# Editing a nanobody against a CheY-like receiver domain

The nanobody covers a mixed surface on its target, a CheY-like response regulator receiver domain protein from Novosphingobium. One helix displays nonpolar side chains beside acidic ones, and a neighboring strand leads through a loop into another helix.

Target sequence: MTATIKEPPLVLVVEDGLLVAMAIEDALLERGFGVQVATTLARAEEIITQNLPQAALLDLQLPDGHSVELARRLHEAGCRVAISSALDSGEVFESCHFAARFGKPASPDLLADWVASVTDAGMPNPACPSPGTG

Starting nanobody: QVQLVESGGGLVQAGGSLRLSCAASGSIFSDNVMGWYRQAPGKQRELVAAIDDEGSTKYADSVKGRFTISRDNAKNTVYLQMNSLKPGDTAVYYCNLYDSEDDIVGNYWGQGTQVTVSS

Structure prediction before any mutation:
């Protein structure tokens, strides 16, 4: 029986540097993910309205602000979130303890491996009795 | 709509050189990356080289020192100079445009040009 191949899980990448975004997309596509890329928070919000991703890779600093509020909304919706930042962004990360953290420059393969690991688990929230977000 | 047309592929002996060209036409925004990917039979497509509109470049480790990417922004054309070719460089080479339109990225591909390196 031919397998019922569903649409690949969607990963959102929010990154304003196109060479960086391209490298991340390549690593994700190599692992079988669907990818959409936005270069601003405003456009990322539009993408999310159309299709909630299973995981999101967010640059902390974008042309139209910090991605902290977007990260929180994605997390509350069940999306697995990682934030990439320069090392001097520690205080901003205190409000995003739910997100995986990667220092820049982050390896595209490392980011894609993280996505694979959190989407392979298939669980939006482990069996921990925390506030219920993953 | 964007179209990408590759040229310059062919058959060459190991140690030889080829120069690929790709002309992009249509609605192309100033903030973009042009590049070359390749795919050999039974293998995944891999990045070979990329160059952004400001001239910053990225190369696969397997081609560094042998391949050079360049672009002519006035012509929306990207070039790949391939020197010291090896049989392992045999693949279909695809031109790629990675273009930010209204802050959402579009990813456009040419039809590919065959490069065959004989031993």
């Amino acid at each position: 029986m031919t397998a019922t191949i569903k649409e690949p899980p969607l990963v959102l990448v929010v990154e304003d540097g196109l060479l960086v975004a391209m490298a991340i997309e390549d690593a994700l596509l190599e692992r079988g993910f669907g990818v959409q890329v936005a270069t601003t928070l405003a456009r990322a919000e539009e993408i999310i309205t159309q299709n909630l991703p299973q995981a999101a890779l967010l640059d902390l600093q974008l042309p139209d602000g910090h991605s902290v509020e977007l990260a929180r909304r994605l997390h509350e919706a069940g999306c697995r979130v990682a934030i990439s930042s320069a090392l001097d962004s520690g205080e901003v990360f205190e409000s995003c303890h739910f997100a995986a953290r990667f220092g820049k420059p982050a390896s595209p393969d490392l980011l894609a491996d993280w996505v694979a690991s959190v989407t392979d688990a298939g669980m939006p929230n482990p069996a921990c009795p925390s506030p219920g977000t993953g | 709509q964007v179209q990408l047309v590759e040229s310059g592929g062919g058959l060459v002996q190991a140690g030889g050189s080829l120069r690929l060209s790709c002309a992009a036409s249509g609605s192309i925004f100033s903030d973009n990356v042009m590049g070359w990917y390749r795919q050999a039979p039974g293998k995944q497509r891999e990045l070979v080289a990329a160059i952004d509109d400001e001239g910053s470049t990225k190369y696969a480790d397997s081609v560094k020192g042998r391949f050079t990417i360049s672009r002519d922004n006035a012509k929306n054309t990207v070039y790949l100079q391939m020197n010291s070719l090896k049989p392992g460089d045999t693949a279909v080479y695809y031109c790629n445009l990675y273009d930010s339109e209204d802050d959402i990225v579009g990813n456009y591909w040419g039809q590919g040009t065959q490069v065959t390196v004989s031993s």

All structures and binding outcomes here are computational estimates, and none has been measured. Numbering is sequential along each chain, with no antibody scheme applied. Each step edits the incumbent, the best design so far, and CDR1, CDR2 and CDR3 are the binder's variable loops.

## Step 1: D53I

Binder Asp53, in CDR2, has no stable contact with the target. D53I renders the binder about equal in predicted potency, so the incumbent stays. Isoleucine finds no partner either, which probably explains the indifference.

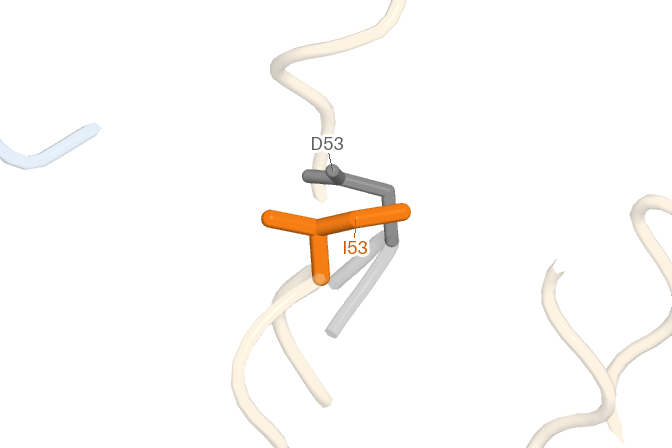
D53I, with the old side chain gray and the new one orange; target residues, blue in close-ups, are too distant to appear. These views use one predicted model apiece and draw its polar contacts as dashes; the description keeps to bonds found in a majority of the models.

## Step 2: K58R+N107R

Binder Lys58 in CDR2 grazes target Ala23, and Asn107 in CDR3 grazes target Glu25. Against the incumbent, K58R+N107R is predicted to make a far better binder, and both edits are carried forward.

The new Arg58 rests against target Leu19 and Ala23, while Arg107 forms salt bridges with target Glu25 and Asp26. A long, positive side chain reaching two adjacent acids is a plausible source of the gain, though this step cannot separate the edits.

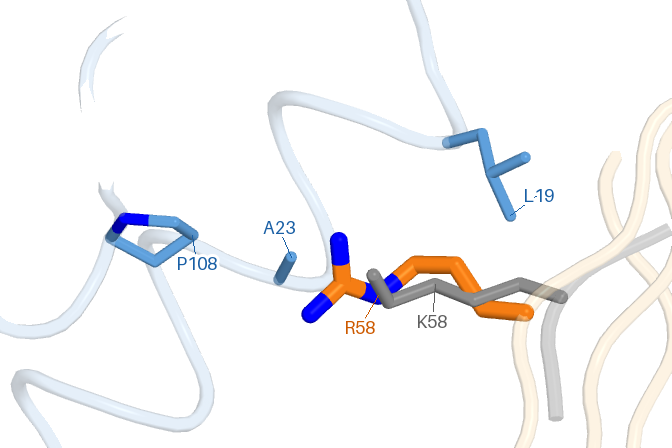
K58R beside target Leu19, Ala23 and Pro108.

## Step 3: D31E+V33W

In CDR1, Asp31 touches target Leu18, and Val33 nestles against target Leu18, Leu19 and Met22. The D31E+V33W variant is expected to associate far less readily than the incumbent and is dropped.

Binder Glu31 has no lasting contact, Trp33 reaches only target Leu18, and binder Ala50 loses target Met22. Tryptophan may be too bulky for valine's place, although either edit could contribute.

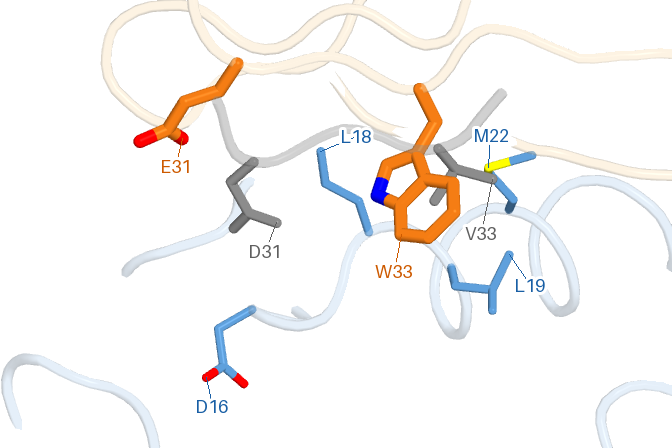
D31E+V33W with target Asp16, Leu18, Leu19 and Met22.

## Step 4: D31S

Binder Asp31, lying against target Leu18, is now edited alone. In the model, the D31S form grips about as tightly, and the incumbent stands. Serine only brushes that leucine, suggesting that the original contact is worth little.

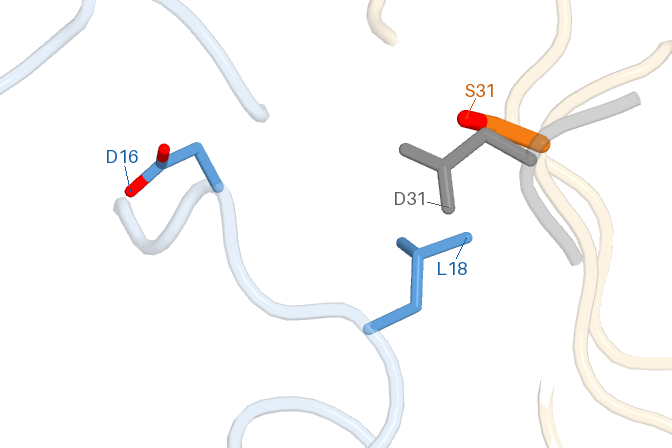
D31S near target Asp16 and Leu18.

## Step 5: V33W+R107M

Binder Val33 meets target Leu18, Leu19 and Met22, and binder Arg107 pairs with target Glu25 and Asp26. Modelled with the target, V33W+R107M seems a far weaker binder and is discarded.

No reliable bound arrangement emerges, so new contacts cannot be read. Methionine cannot form salt bridges and tryptophan may crowd the helix, but their shares of the loss are unknown.

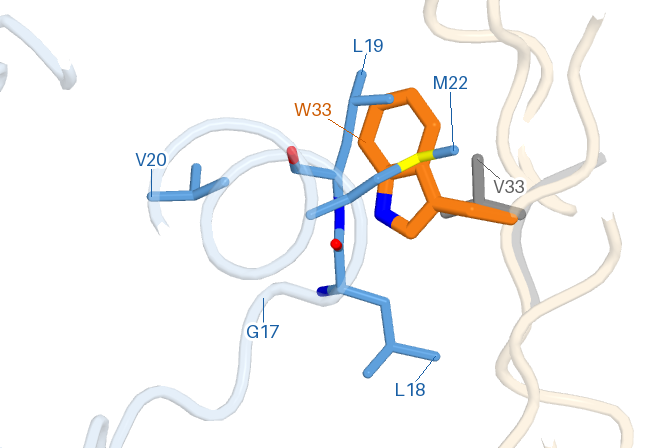
V33W, overlaid on the earlier design's pose, among target Gly17, Leu18, Leu19, Val20 and Met22.

## Step 6: S100D

Binder Ser100, in CDR3, sits against target Leu18. S100D renders the binder more potent in the prediction, and this variant becomes the incumbent.

Aspartate keeps the leucine contact and also touches and hydrogen-bonds to target Thr39. Its carboxylate reaches farther than serine's hydroxyl and is a good hydrogen-bond acceptor, which likely accounts for the gain. Elsewhere, binder Asp52 settles against target Leu19 and binder Tyr98 against target Glu25, while binder Asp31 eases off target Leu18 and binder Arg58 off target Ala23.

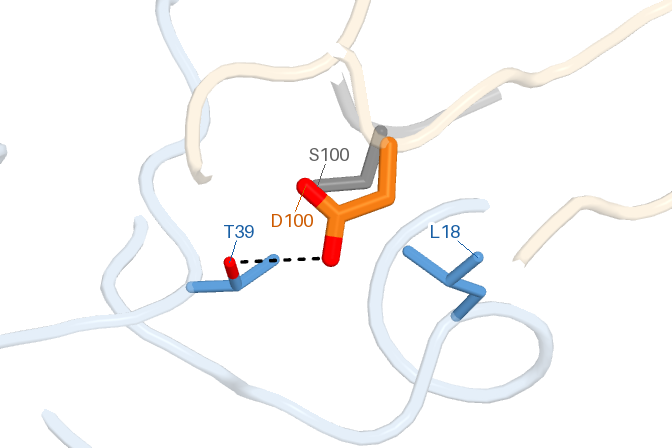
S100D beside target Leu18 and Thr39.

## Step 7: I104Y+V105Q

In CDR3, Ile104 leans on target Arg43 and Ile47, while Val105 lies against target Val37 and shares a backbone hydrogen bond with it. I104Y+V105Q is predicted to leave a far poorer binder and is not kept.

Neither new residue holds a contact. Hydrogen bonds from binder Tyr37 to target Asp26 and from binder Tyr98 to the target Ala21 backbone also vanish. The larger, more polar pair seems to dislodge CDR3 from the strand and disturb the wider interface.

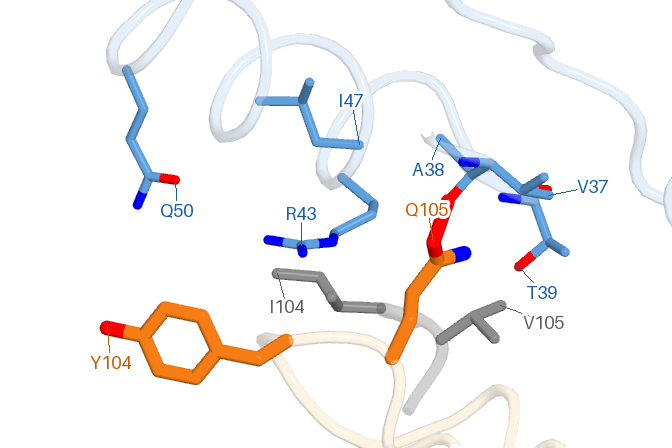
I104Y+V105Q, with the old binder overlaid on the new pose, near target Val37, Thr39, Arg43 and Ile47.

## Step 8: D52S

Binder Asp52, in CDR2, touches target Leu19. The D52S variant is computed to associate about as readily, leaving the incumbent in place. Serine makes the same contact, so the charge appears unnecessary beside this nonpolar partner.

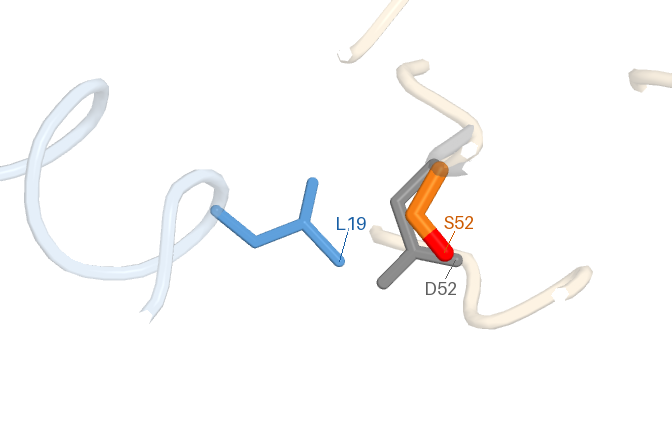
D52S next to target Leu19.

## Step 9: R58L

Binder Arg58 also rests on target Leu19. The R58L form is expected to grip less tightly and is set aside.

Leucine preserves that contact, so local packing does not explain the decline. Binder Arg107 loses its salt bridge to target Glu25, however, which suggests an indirect effect on how the binder sits.

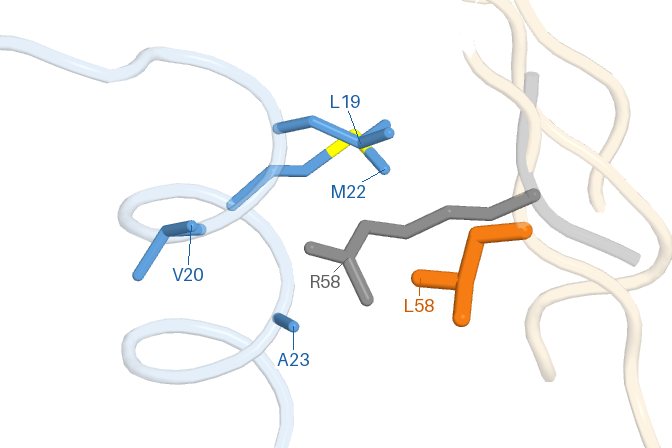
R58L with target Leu19, Val20, Met22 and Ala23.

## Step 10: S56W+I104E

Binder Ser56, in CDR2, skims target Leu19, and binder Ile104 contacts target Arg43 and Ile47. In the modelled complex, S56W+I104E seems little different as a binder, and the incumbent remains.

Tryptophan still only skims the leucine. Glutamate keeps both of isoleucine's partners and adds a hydrogen bond to target Gln36, whose benefit may be offset by the cost of taking a charge out of water.

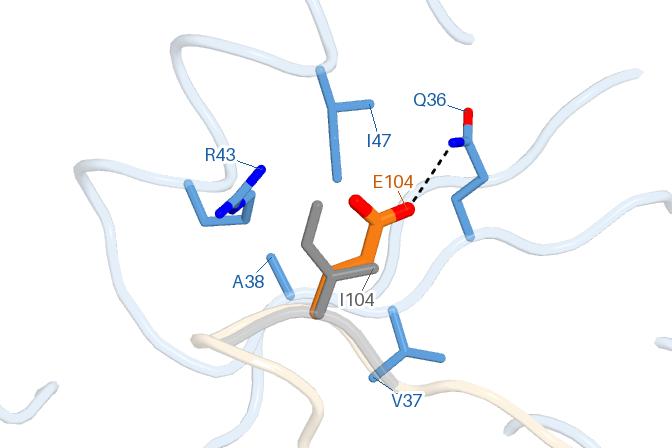
I104E among target Gln36, Val37, Ala38, Arg43 and Ile47.

## Step 11: D100L+D103Y

Binder Asp100 touches target Leu18 and hydrogen-bonds to target Thr39. Its CDR3 neighbor Asp103 hydrogen-bonds to target Thr39 and Thr40 and touches target Arg43. D100L+D103Y lowers the predicted potency and is dropped.

Binder Leu100 retains only packing against target Thr39, and Tyr103 only against target Arg43. Losing both residues' hydrogen bonds to the target loop at once is a likely cause.

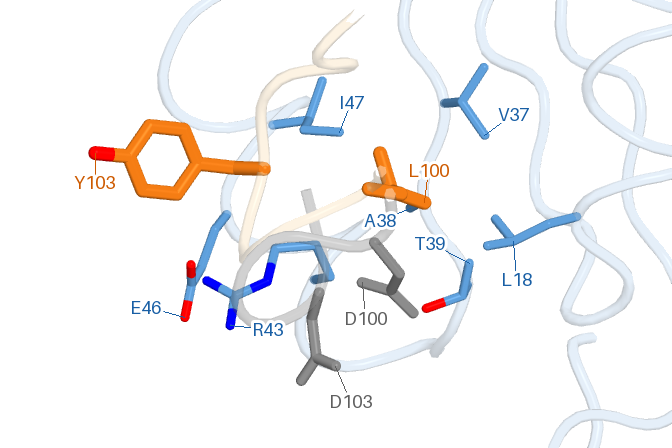
D100L+D103Y, with the old binder overlaid on the new pose, near target Leu18, Thr39, Arg43 and Ile47.

## Step 12: N32E+V33Y

In CDR1, Asn32 scarcely reaches target Leu18, while Val33 fits against target Leu18, Leu19 and Met22. Against the incumbent, N32E+V33Y is predicted to give a far poorer binder and is rejected.

Glutamate stays peripheral and tyrosine keeps all of valine's partners, so these contacts do not explain the loss. An aromatic ring may fit awkwardly, as suspected for tryptophan, but the added charge could also matter.

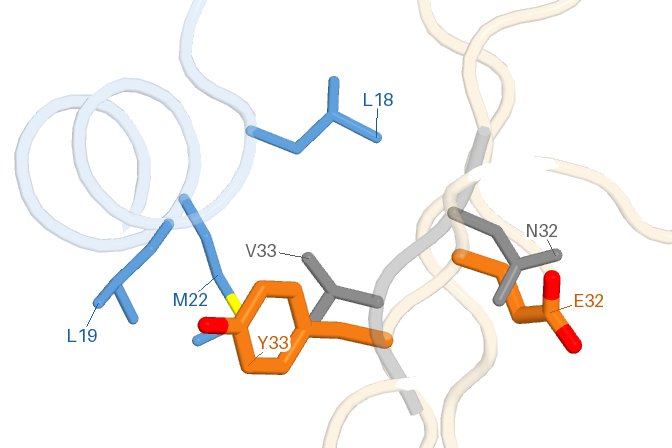
N32E+V33Y beside target Leu18, Leu19 and Met22.

## Step 13: D102E

Binder Asp102, in CDR3, hydrogen-bonds through its backbone to target Arg43. The D102E variant is expected to associate about as readily, so the incumbent stays. The bond persists, presumably because lengthening the side chain leaves the backbone in place.

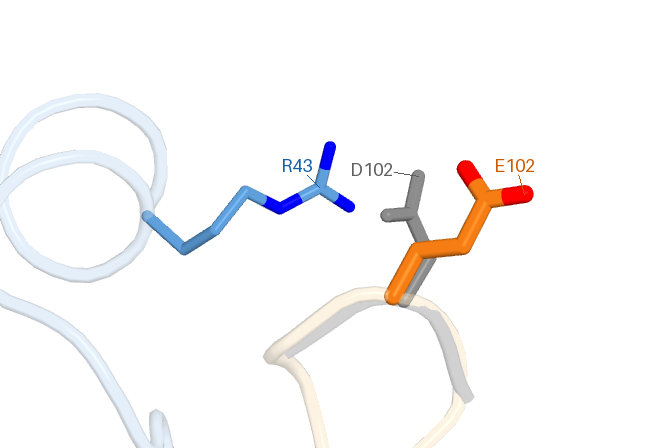
D102E near target Arg43.

## Step 14: D31E+D100L

Binder Asp31 now only grazes target Leu18, whereas binder Asp100 lies against that leucine and hydrogen-bonds to target Thr39. The D31E+D100L form is computed to grip less tightly and is not kept.

Binder Leu100 touches both target residues but lacks the hydrogen bond, and binder Asp103 loses its bond to target Thr40. This fits a preference for an acceptor at position 100, though D31E may contribute.

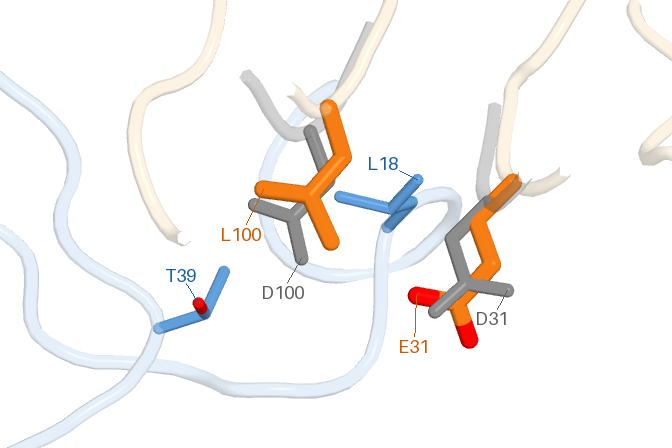
D31E+D100L with target Leu18 and Thr39.

## Step 15: R58P+I104V

Binder Arg58 contacts target Leu19, and binder Ile104 spans target Arg43 and Ile47. Modelled in complex, R58P+I104V seems about as strong a binder, and the incumbent holds.

Proline keeps the leucine contact, while the shorter valine reaches only target Arg43. Arginine therefore appears replaceable at binder position 58, at least in this pairing.

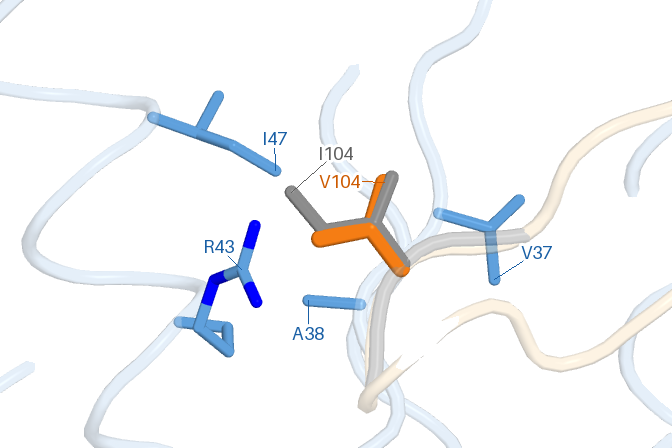
I104V near target Val37, Ala38, Arg43 and Ile47.

## Step 16: Y98F

Binder Tyr98, in CDR3, lies across target Leu18, Ala21, Met22 and Glu25, hydrogen-bonding to that glutamate and to the alanine's backbone. Y98F is predicted to render the binder less potent and is discarded.

Phenylalanine keeps the nonpolar partners but loses the glutamate contact and both hydrogen bonds. Because only a hydroxyl is removed, its bonds are the likeliest reason.

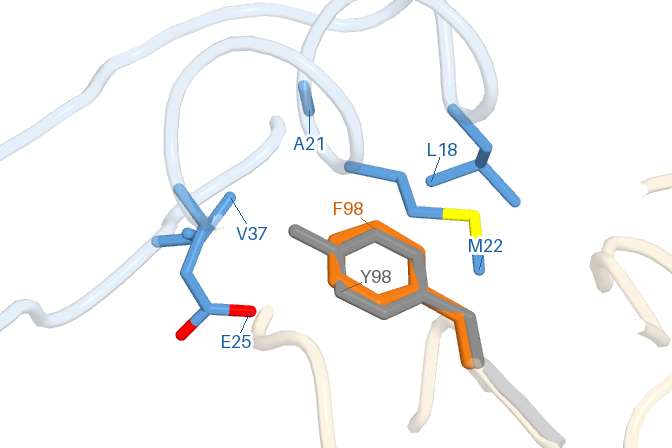
Y98F among target Leu18, Ala21, Met22, Glu25 and Val37.

## Step 17: D103V

Binder Asp103 bonds to target Thr39 through its backbone and to target Thr40 through its side chain, and touches target Arg43. D103V is predicted to leave binding essentially unchanged, so the incumbent stays.

Valine gives up those contacts and settles against target Glu46 and Ile47. Binder Asp100 gains a salt bridge with target Arg43, and binder Val105 reaches target Leu18. CDR3 appears to compensate by rearranging.

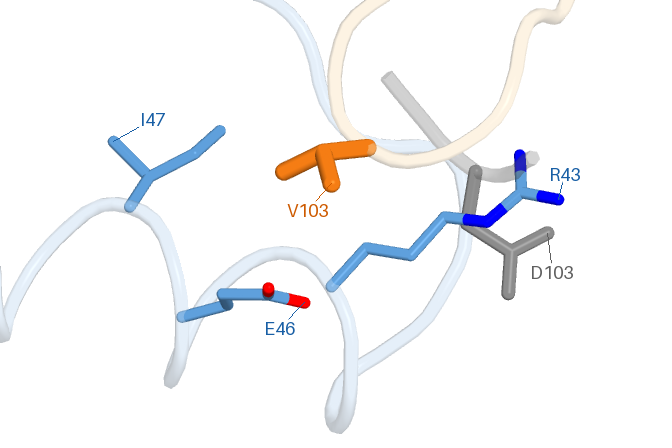
D103V, with the old binder overlaid on the new pose, beside target Arg43, Glu46 and Ile47.

## Step 18: S56F+Y98R

Binder Ser56 brushes target Leu19, while binder Tyr98 covers target Leu18 and Met22 and bonds to target Ala21 and Glu25. The S56F+Y98R variant is expected to associate far less readily and is dropped.

Phenylalanine stays marginal. Binder Arg98 touches target Met22 and forms salt bridges with target Glu25 and Asp26, but leaves target Leu18 and Ala21. Binder Arg107 loses its bridge to target Asp26, and binder Val33 loses target Met22. The arginines may compete for the same acids while the ring's packing goes unreplaced, though the edits are not separated.

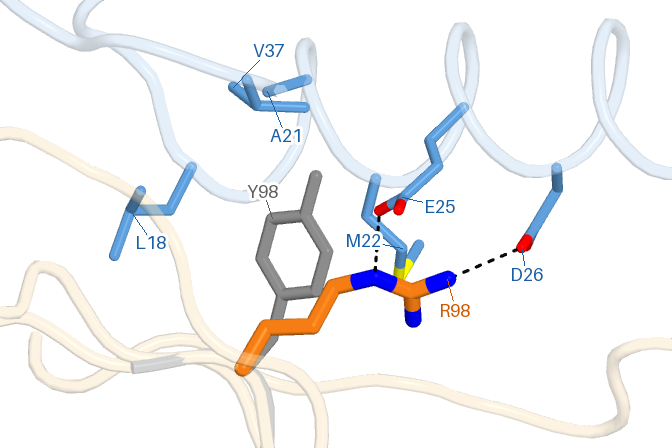
Y98R with target Leu18, Ala21, Met22, Glu25 and Asp26.

## What this target wants

The best design overall is the incumbent from step 6, K58R+S100D+N107R, which is predicted to bind far better than the start and has a confidently modelled interface.

Final sequence: QVQLVESGGGLVQAGGSLRLSCAASGSIFSDNVMGWYRQAPGKQRELVAAIDDEGSTRYADSVKGRFTISRDNAKNTVYLQMNSLKPGDTAVYYCNLYDDEDDIVGRYWGQGTQVTVSS

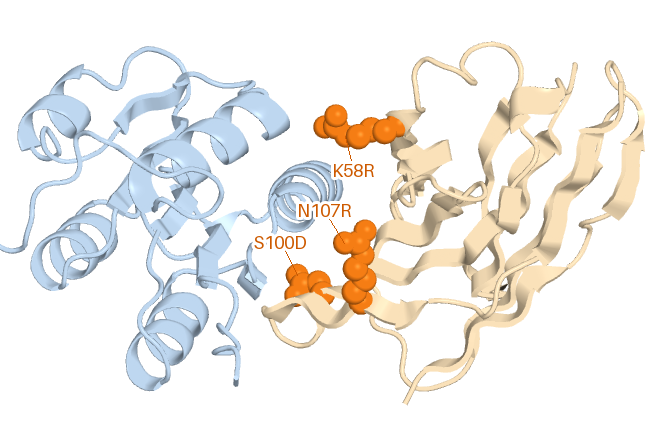
The whole final complex, with the target pale blue, the binder pale orange and side chains that differ from the start as orange spheres.

The predictions favor a close fit over target Leu18, Leu19 and Met22, supplied by the binder's compact Val33 and the ring of its Tyr98, whose hydroxyl also bonds to the helix. Opposite target Glu25 and Asp26, they favor a long positive side chain at binder position 107, although Arg107 is never tested alone. Its companion Arg58 fares better than leucine, and framework Tyr37 adds a hydrogen bond to target Asp26.

Along the strand and loop, the models favor an acceptor such as binder Asp100 facing target Thr39, with binder Val105 left paired to target Val37. Binder positions 31, 52, 53, 56, 102, 103 and 104 each tolerate at least one substitution without clear gain.

The predictions argue against removing binder Tyr98's hydroxyl. On the less direct evidence of paired edits, they also disfavor aromatics at binder position 33, arginine at 98, leucine at 100, methionine at 107, and I104Y+V105Q. A new hydrogen bond or salt bridge seems most useful when the rest of the fit survives it.